The surface this binder covers has three parts: an arginine-rich helix, a cluster of aspartates, and loops that present a tryptophan and other nonpolar side chains. It belongs to a bacterial polymerase beta nucleotidyltransferase domain-containing protein.

Target sequence: MSVVWEITPQKVQKVIRKIIETSHPRKIILFGSFVRGDMHTSSDLDILVVTGDDIKNTRRESIRIRRALKGIIMSMDILVVPESKLEELANVPGLIYREVLRYGKVVYESSR

Starting design, a 90-residue minibinder: SDPEVFVDFIKKGEDDDELYEAVENASEEEARKLVKAKLREVLAEVAKKRGLSEKDVARIVLGIASKPKNRGILNFFGHMAPDILKELLQ

Co-folded model of the target and the binder:
């Protein structure tokens, strides 16, 4: 069944480009049902935006990113985490970061 | 159709740069009040455009947004919009 809010390669590429332009992240990692290939639940896109540690307010950065994504209609969930925090939490059981780092797909990484 | 109503709602809701700026700088409680006011406004506008009641528009939107596969579909205001829509239907 085709719906207006379906995930397409064109939308995913546009989302990635907009995040880079807006937030200048260290990495963008896709995870969740999209990456697992779960055809029955793959109608959403889970995105981890790994920022530099200069980003002190990740709630505000998340909102700035969502504002830049207006016009792209699809189900997505955006998490913003500073790089040092991701490193700190990378191996903590019960948090999503271990799974994201293990099974997520890195779709962008800055050259630094 | 229900998809067209939903798309109208999304587009009207996200087209408000002043609201985004206000929400960015607000407490969670104040952000919720701002989003609620905007959702009321958008429901009224879509209802008028489509010849529907505001409650019918809210039911259509919530019906789509409440499905597990669509949990991020109202992401333009974070995840608070479905709960606010439920309140507006009461």
């Amino acid at each position: 069944m085709s719906v207006v809010w379906e995930i397409t390669p064109q939308k995913v590429q546009k989302v990635i480009r907009k995040i880079i332009e807006t937030s200048h992240p260290r990495k963008i990692i896709l995870f969740g049902s999209f990456v697992r290939g779960d055809m029955h639940t793959s109608s959403d896109l889970d995105i981890l935006v790994v920022t530099g540690d200069d980003i002190k307010n990740t709630r505000r950065e998340s909102i700035r990113i969502r504002r830049a994504l207006k016009g792209i209609i699809m189900s997505m969930d955006i998490l913003v985490v500073p790089e040092s925090k991701l490193e700190e939490l990378a191996n903590v059981p019960g948090l999503i970061y271990r799974e994201v780092l293990r099974y997520g797909k890195v779709v962008y990484e800055s050259s630094r | 159709s229900d998809p067209e109503v939903f798309v109208d709602f999304i587009k009207k809701g996200e087209d408000d740069d002043e609201l985004y700026e206000a929400v960015e700088n607000a407490s969670e409680e104040e952000a919720r009040k701002l989003v609620k006011a905007k959702l009321r406004e958008v429901l009224a506008e879509v209802a008028k455009k489509r010849g529907l009641s505001e409650k019918d528009v809210a039911r259509i939107v919530l019906g789509i947004a409440s499905k597990p596969k669509n949990r991020g579909i109202l992401n333009f205001f974070g995840h608070m919009a479905p709960d606010i829509l439920k309140e507006l239907l009461q």

The binder's first helix lies against target Val4, Trp5, Lys70 and Ile73. Its second helix faces the target's arginines, and a later loop reaches target Trp5, Ser75 and the aspartates. Both chains happen to have an Ile73.

All structures and binding outcomes here come from computation, not measurement. Each trial is compared with the parent sequence, meaning the best design so far.

## Trial 1: His79Asn

Q: What happens when His79Asn puts a smaller polar side chain in the binder's loop?

A: Predicted affinity increases. His79 hydrogen-bonds to target Asp77, whereas Asn79 only grazes target Arg66 and Asp77. Elsewhere, binder Gly72 gains a backbone hydrogen bond with target Met76, and binder Tyr20 and Val23 settle against target Arg66 and Ile63, respectively. The smaller residue may let the surrounding interface fit more closely. His79Asn is carried forward into the parent sequence.

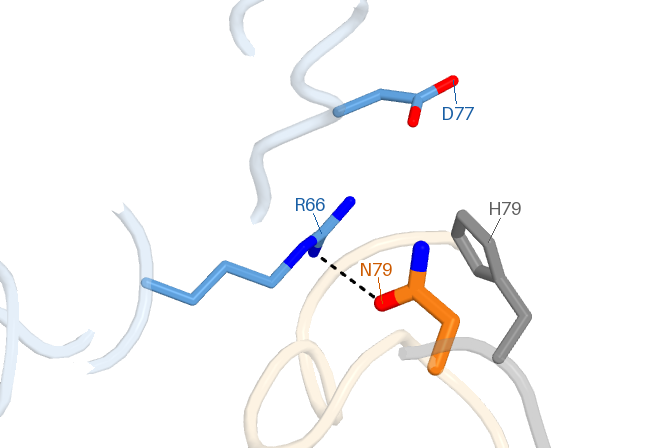
His79Asn with target Arg66 and Asp77, showing the old side chain in gray, the new one in orange and target residues in blue. Dashes in these pictures mark polar contacts in a single prediction; the text goes by what most predictions agree on, which may be fewer bonds.

## Trial 2: Ile73Leu

Q: How does Ile73Leu, which moves a side-chain branch in the binder's loop, affect the design?

A: Predicted binding is reduced. Leucine still rests against target Trp5 and Ser75 and adds target Met74, but this position's backbone hydrogen bond to Ser75 disappears. Isoleucine's particular shape may help position the loop, and it stays.

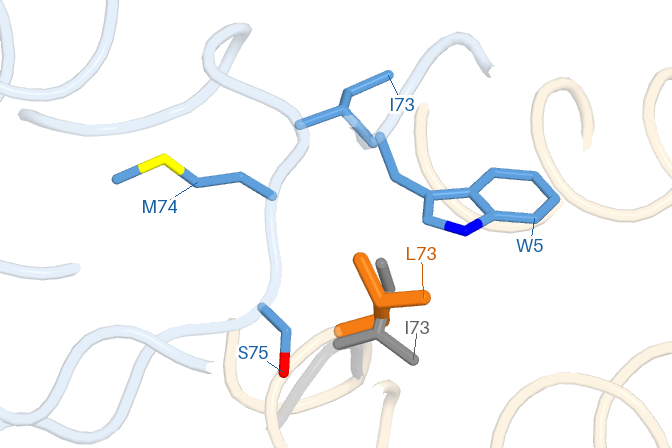
Binder Ile73Leu with target Trp5, Ile73, Met74 and Ser75.

## Trial 3: Glu14Gln

Q: What does removing a charge from the binder's first helix with Glu14Gln do?

A: The variant scores below the parent sequence. Both side chains lie against target Lys70 and hydrogen-bond to the backbone of target Gly71. With those contacts preserved, one plausible cost is weaker electrostatic attraction to the lysine.

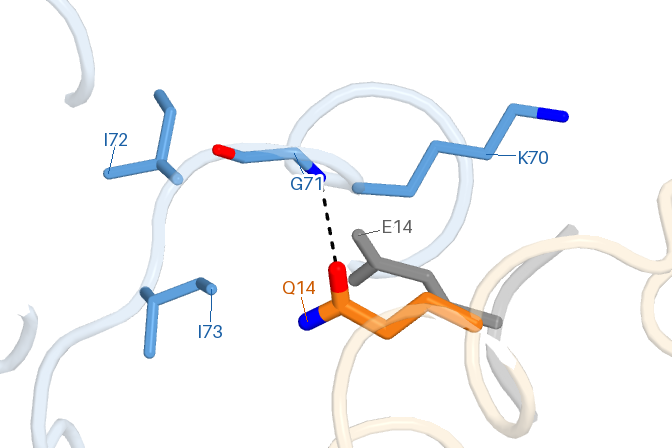
Glu14Gln with target Lys70, Gly71, Ile72 and Ile73.

## Trial 4: Pro3Glu

Q: How does Pro3Glu, near the start of the binder's first helix, fare?

A: Predicted affinity decreases. Proline sits against target Trp5. Glutamate keeps that contact, touches target Val4 and hydrogen-bonds to its backbone, but binder Tyr20 loses contact with target Ile63 and Arg66. Proline's rigid, nonpolar ring may be worth more here than an added hydrogen bond.

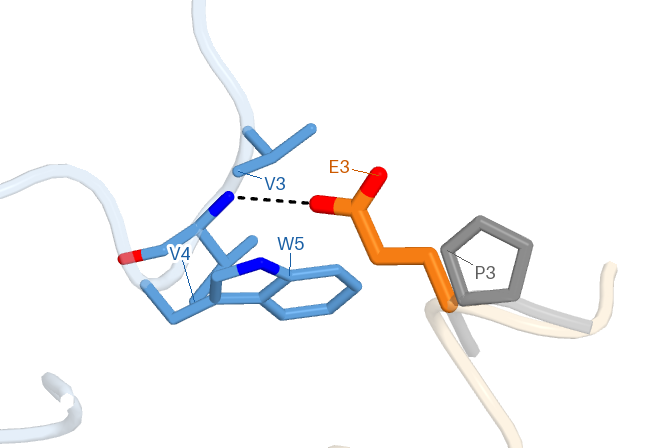
Pro3Glu with target Val3, Val4 and Trp5.

## Trial 5: Glu41Lys+Ile73Leu

Q: What comes of Glu41Lys+Ile73Leu, pairing a charge reversal in the binder's third helix with the loop leucine?

A: The pair scores below the parent sequence. Neither residue at binder position 41 makes lasting contact with the target. Leu73 again adds target Met74 and gives up the backbone hydrogen bond to target Ser75. Ile73Leu alone also lowers predicted affinity, so it could account for this result.

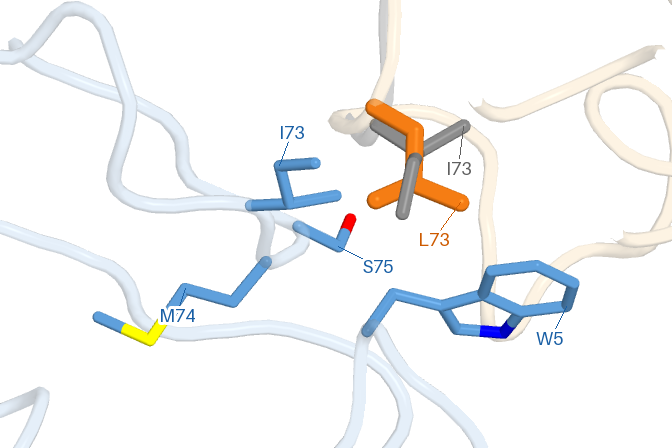
Binder Ile73Leu with target Trp5, Ile73, Met74 and Ser75.

## Trial 6: Val7Phe

Q: What is the effect of Val7Phe, which adds an aromatic ring to the binder's first helix?

A: Predicted affinity decreases sharply. Val7 nestles against target Val4, while the variant cannot be placed reliably on the target. The ring may be too bulky for this spot, though there are no trustworthy new contacts to confirm that.

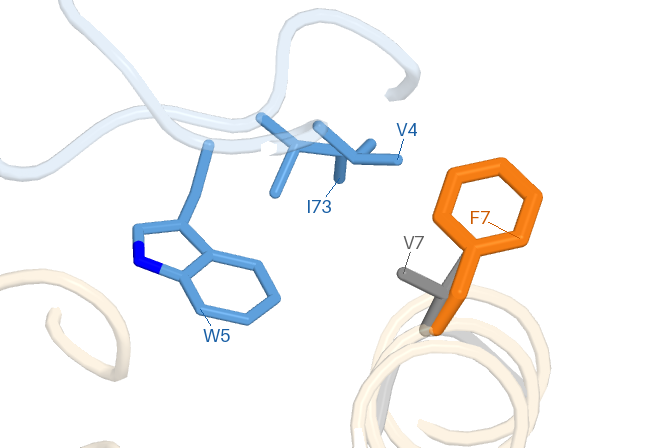
Val7Phe with target Val4, Trp5 and Ile73.

## Trial 7: Phe77Gln

Q: How does the design respond to Phe77Gln, trading a ring for an amide in the binder's loop?

A: Predicted binding is greatly reduced. Phe77 only brushes target Ile63, and Gln77 has no consistent target contact. However, binder Tyr20, Val23 and Glu24 all lose their packing against that isoleucine. This suggests that the ring supports the residues that meet the target.

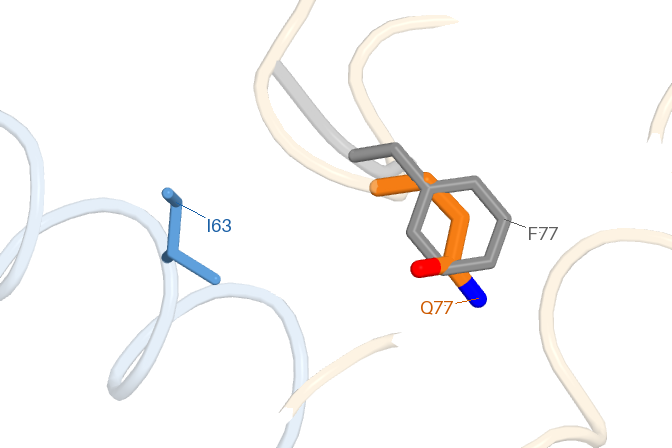
Phe77Gln with target Ile63.

## Trial 8: Pro3Glu+Glu14Gln

Q: What happens when Pro3Glu+Glu14Gln changes both ends of the binder's first helix?

A: The combination scores far below the parent sequence. Glu3 keeps target Trp5, adds target Val3 and hydrogen-bonds to the backbone of target Val4. Gln14 retains glutamate's contacts, but binder Asp17 loses its salt bridge to target Arg67. Each substitution is unfavorable alone, and their costs appear to accumulate.

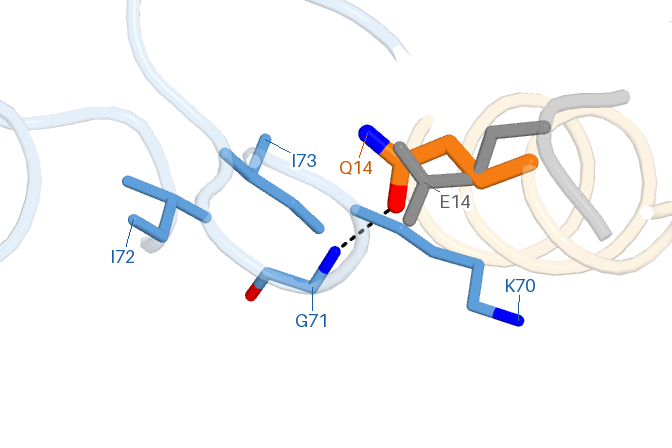
Glu14Gln with target Lys70, Gly71, Ile72 and Ile73.

## Trial 9: Glu14Gln+Arg50Gln

Q: Glu14Gln+Arg50Gln removes one charge of each sign from the binder. What follows?

A: Predicted affinity decreases steeply. Gln14 preserves the contacts with target Lys70 and Gly71, and binder position 50, in the third helix, has no stable target contact in either form. Binder Tyr20 and Val23 slip off target Ile63. The contacts at the substituted sites do not explain why this pair fares worse than Glu14Gln alone.

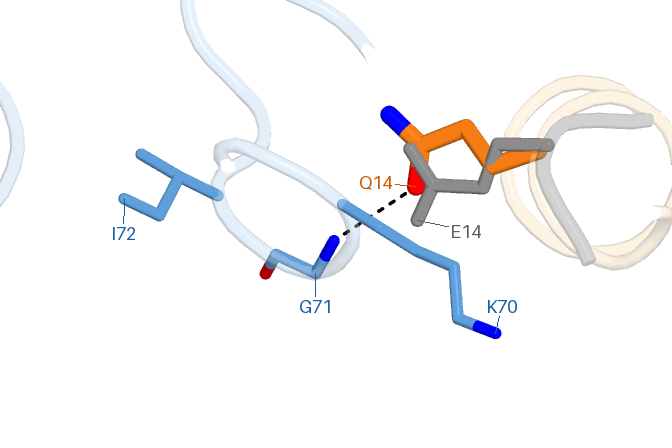
Glu14Gln with target Lys70, Gly71 and Ile72.

## Trial 10: Phe77Leu+Met80Ile

Q: What about Phe77Leu+Met80Ile, placing branched nonpolar residues in the binder's loop and fifth helix?

A: Predicted binding is much reduced. Leu77 loses phenylalanine's light touch on target Ile63, while neither Met80 nor Ile80 steadily engages the target. Binder Tyr20 also loses target Ile63 and Arg66. This fits a supporting role for the ring at position 77, although Met80Ile may share the cost.

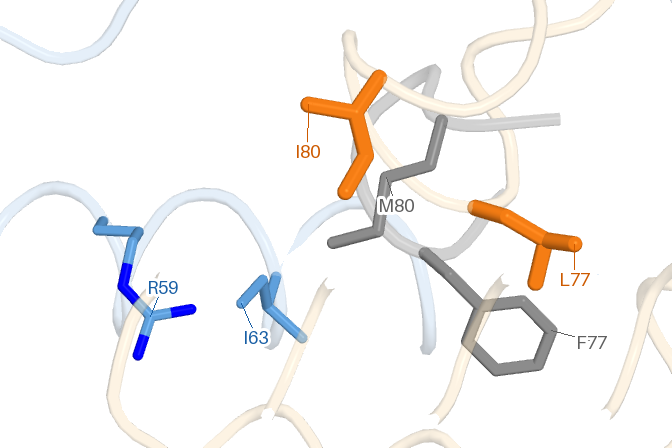
Phe77Leu+Met80Ile with target Arg59 and Ile63.

## Trial 11: Ile73Gln

Q: How does a polar substitution in the binder's loop, Ile73Gln, compare?

A: It scores far below the parent sequence. Isoleucine lies against target Trp5 and Ser75 and bonds to the serine through its backbone. With glutamine, no dependable binding arrangement emerges. An amide is probably a poor replacement for a hydrocarbon beside the tryptophan ring.

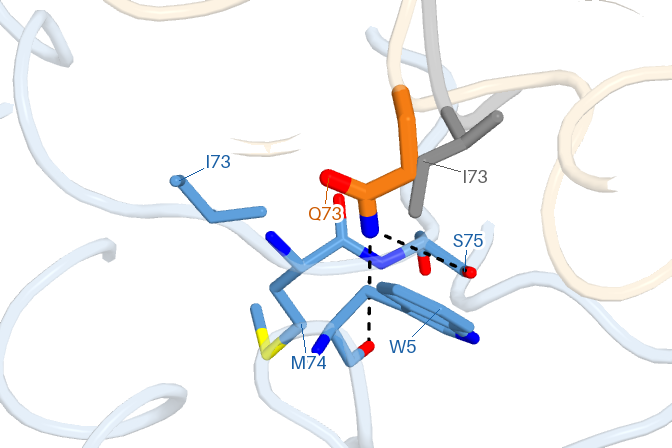
Binder Ile73Gln with target Trp5, Ile73, Met74 and Ser75.

## Trial 12: Glu24Arg

Q: What does reversing a charge in the binder's second helix with Glu24Arg do?

A: Predicted affinity decreases greatly. Glu24 lies among target Arg60, Ile63 and Arg64 and forms a salt bridge with target Arg67. The variant's placement is uncertain, but repulsion is a likely cause, since the substitution brings another positive charge to an arginine-rich surface.

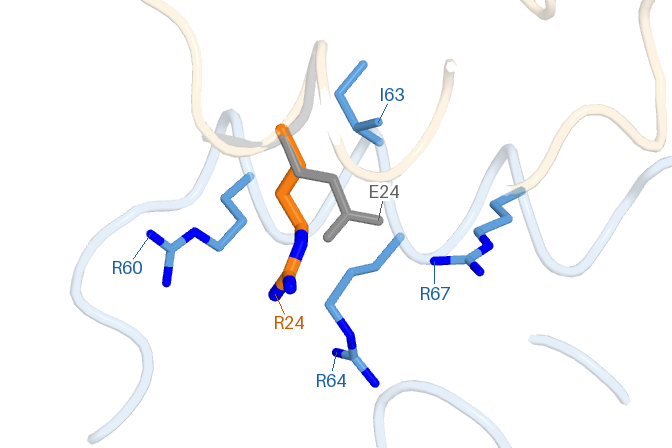
Glu24Arg, laid onto the parent sequence's pose, with target Arg60, Ile63, Arg64 and Arg67.

## Trial 13: Phe6Glu

Q: What results from Phe6Glu, an aromatic-to-acidic substitution in the binder's first helix?

A: Predicted binding is strongly reduced. Phe6 leans on target Trp5, whereas the glutamate variant yields no convincing complex. A carboxylate is costly to remove from water, which probably makes it ill suited to covering the tryptophan.

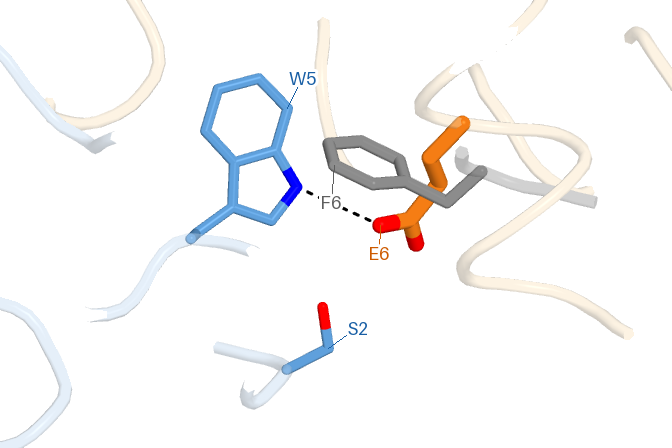
Phe6Glu with target Ser2 and Trp5.

## Trial 14: Arg71Asn+Ile73Val

Q: How does shortening two of the binder's loop side chains with Arg71Asn+Ile73Val turn out?

A: The variant scores far below the parent sequence. Arg71 forms salt bridges with target Asp44 and Asp46, while Asn71 merely skims target Asp44 and Ser75. Val73 still touches target Trp5 and Ser75 but lacks the backbone hydrogen bond to the serine. Either loss could matter, and this trial cannot separate them.

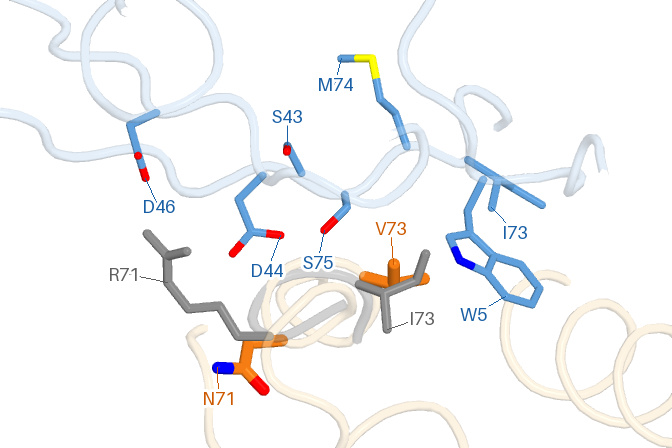
Binder Arg71Asn+Ile73Val with target Trp5, Ser43, Asp44, Asp46, Ile73, Met74 and Ser75.

## Trial 15: Val23Trp

Q: What happens when Val23Trp enlarges a side chain in the binder's second helix?

A: Predicted affinity decreases by a wide margin. Like valine, tryptophan contacts target Ile63 and makes a backbone hydrogen bond to target Arg59. The binder's loop gains hydrogen bonds, but salt bridges vanish between binder Asp17 and target Lys70, and between binder Glu24 and target Arg67. The larger ring may push the helix out of alignment with its charged partners.

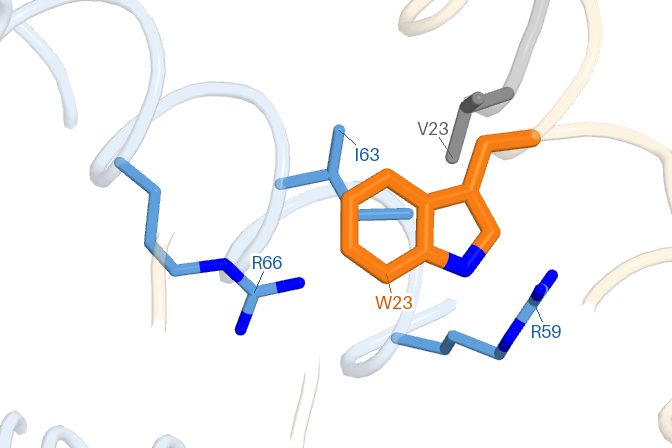
Val23Trp with target Arg59, Ile63 and Arg66.

## Trial 16: Phe6Met+Phe77Tyr

Q: What comes of Phe6Met+Phe77Tyr, replacing phenylalanines in the binder's first helix and loop?

A: Predicted binding is improved. Met6 takes over the packing against target Trp5, and Tyr77 lightly touches target Arg66 as well as Ile63. Binder Glu24 gains a salt bridge with target Arg60, although binder Tyr20 loses target Ile63.

Flexible methionine may mold well to the tryptophan, and tyrosine keeps a ring while adding a hydroxyl that may suit the nearby arginine. Neither is tested alone, so the credit belongs to the pair. Both join His79Asn in the parent sequence.

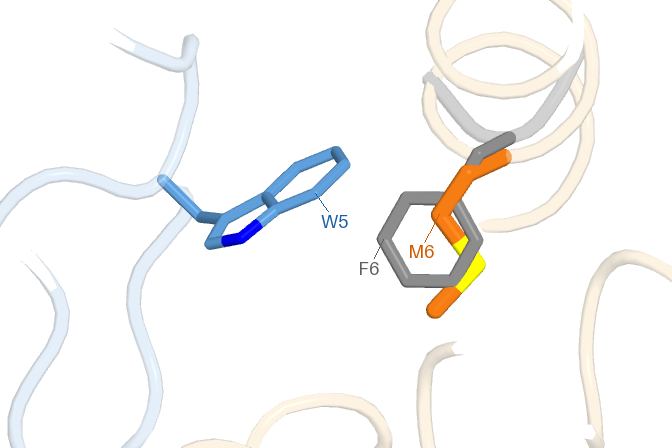
Phe6Met with target Trp5.

## Trial 17: Pro3Glu

Q: How does Pro3Glu behave in the first helix of the updated parent sequence?

A: Predicted affinity decreases sharply. Where proline contacts target Trp5, glutamate also reaches target Val3 and Val4 and hydrogen-bonds to the latter's backbone. Meanwhile, binder Tyr20 loses target Arg66 and Lys70, and binder Val23 loses target Ile63. Local gains again seem to come at the second helix's expense, and proline stays.

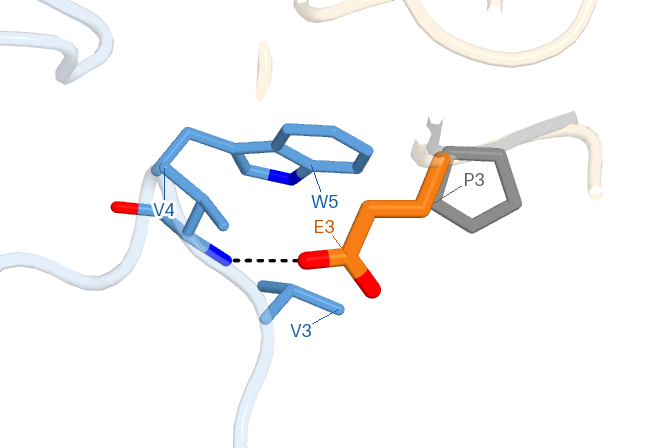
Pro3Glu with target Val3, Val4 and Trp5.

## The final design

The best design is the one from trial 16, carrying Phe6Met+Phe77Tyr+His79Asn. It scores far above the starting design, and its interface is predicted with confidence.

Final sequence: SDPEVMVDFIKKGEDDDELYEAVENASEEEARKLVKAKLREVLAEVAKKRGLSEKDVARIVLGIASKPKNRGILNFYGNMAPDILKELLQ

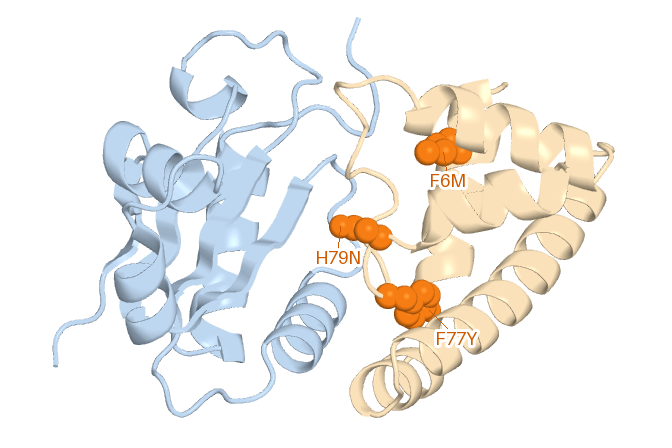
The whole final complex, with the target in pale blue, the binder in pale orange and the side chains that differ from the start as orange spheres.

## What this target wants from a binder

Around target Val4 and Trp5, the predictions favor nonpolar side chains of the right size and shape: binder Pro3, Val7 and Ile73, with methionine or phenylalanine at position 6. Even leucine falls short of isoleucine at binder position 73.

They also favor complementary charges. Acidic binder Glu14, Asp17 and Glu24 face the basic stretch from target Arg60 to Lys70. Binder Arg71 pairs with target Asp44, Asp46 and Asp77 in the final model, though no trial isolates its contribution. Beside it, the backbone of binder Gly72 and Ile73 holds the loop against target Ser75 and Met76.

Near target Ile63 and Arg66, the preferred binder has a compact Val23, an aromatic ring at position 77 and asparagine in place of histidine at position 79. The last two hardly touch the target, yet both influence predicted affinity.

The predictions argue against glutamate at binder positions 3 and 6, glutamine at 73 or 77, bulky rings at 7 and 23, and removing the negative charge at 14 or reversing it at 24.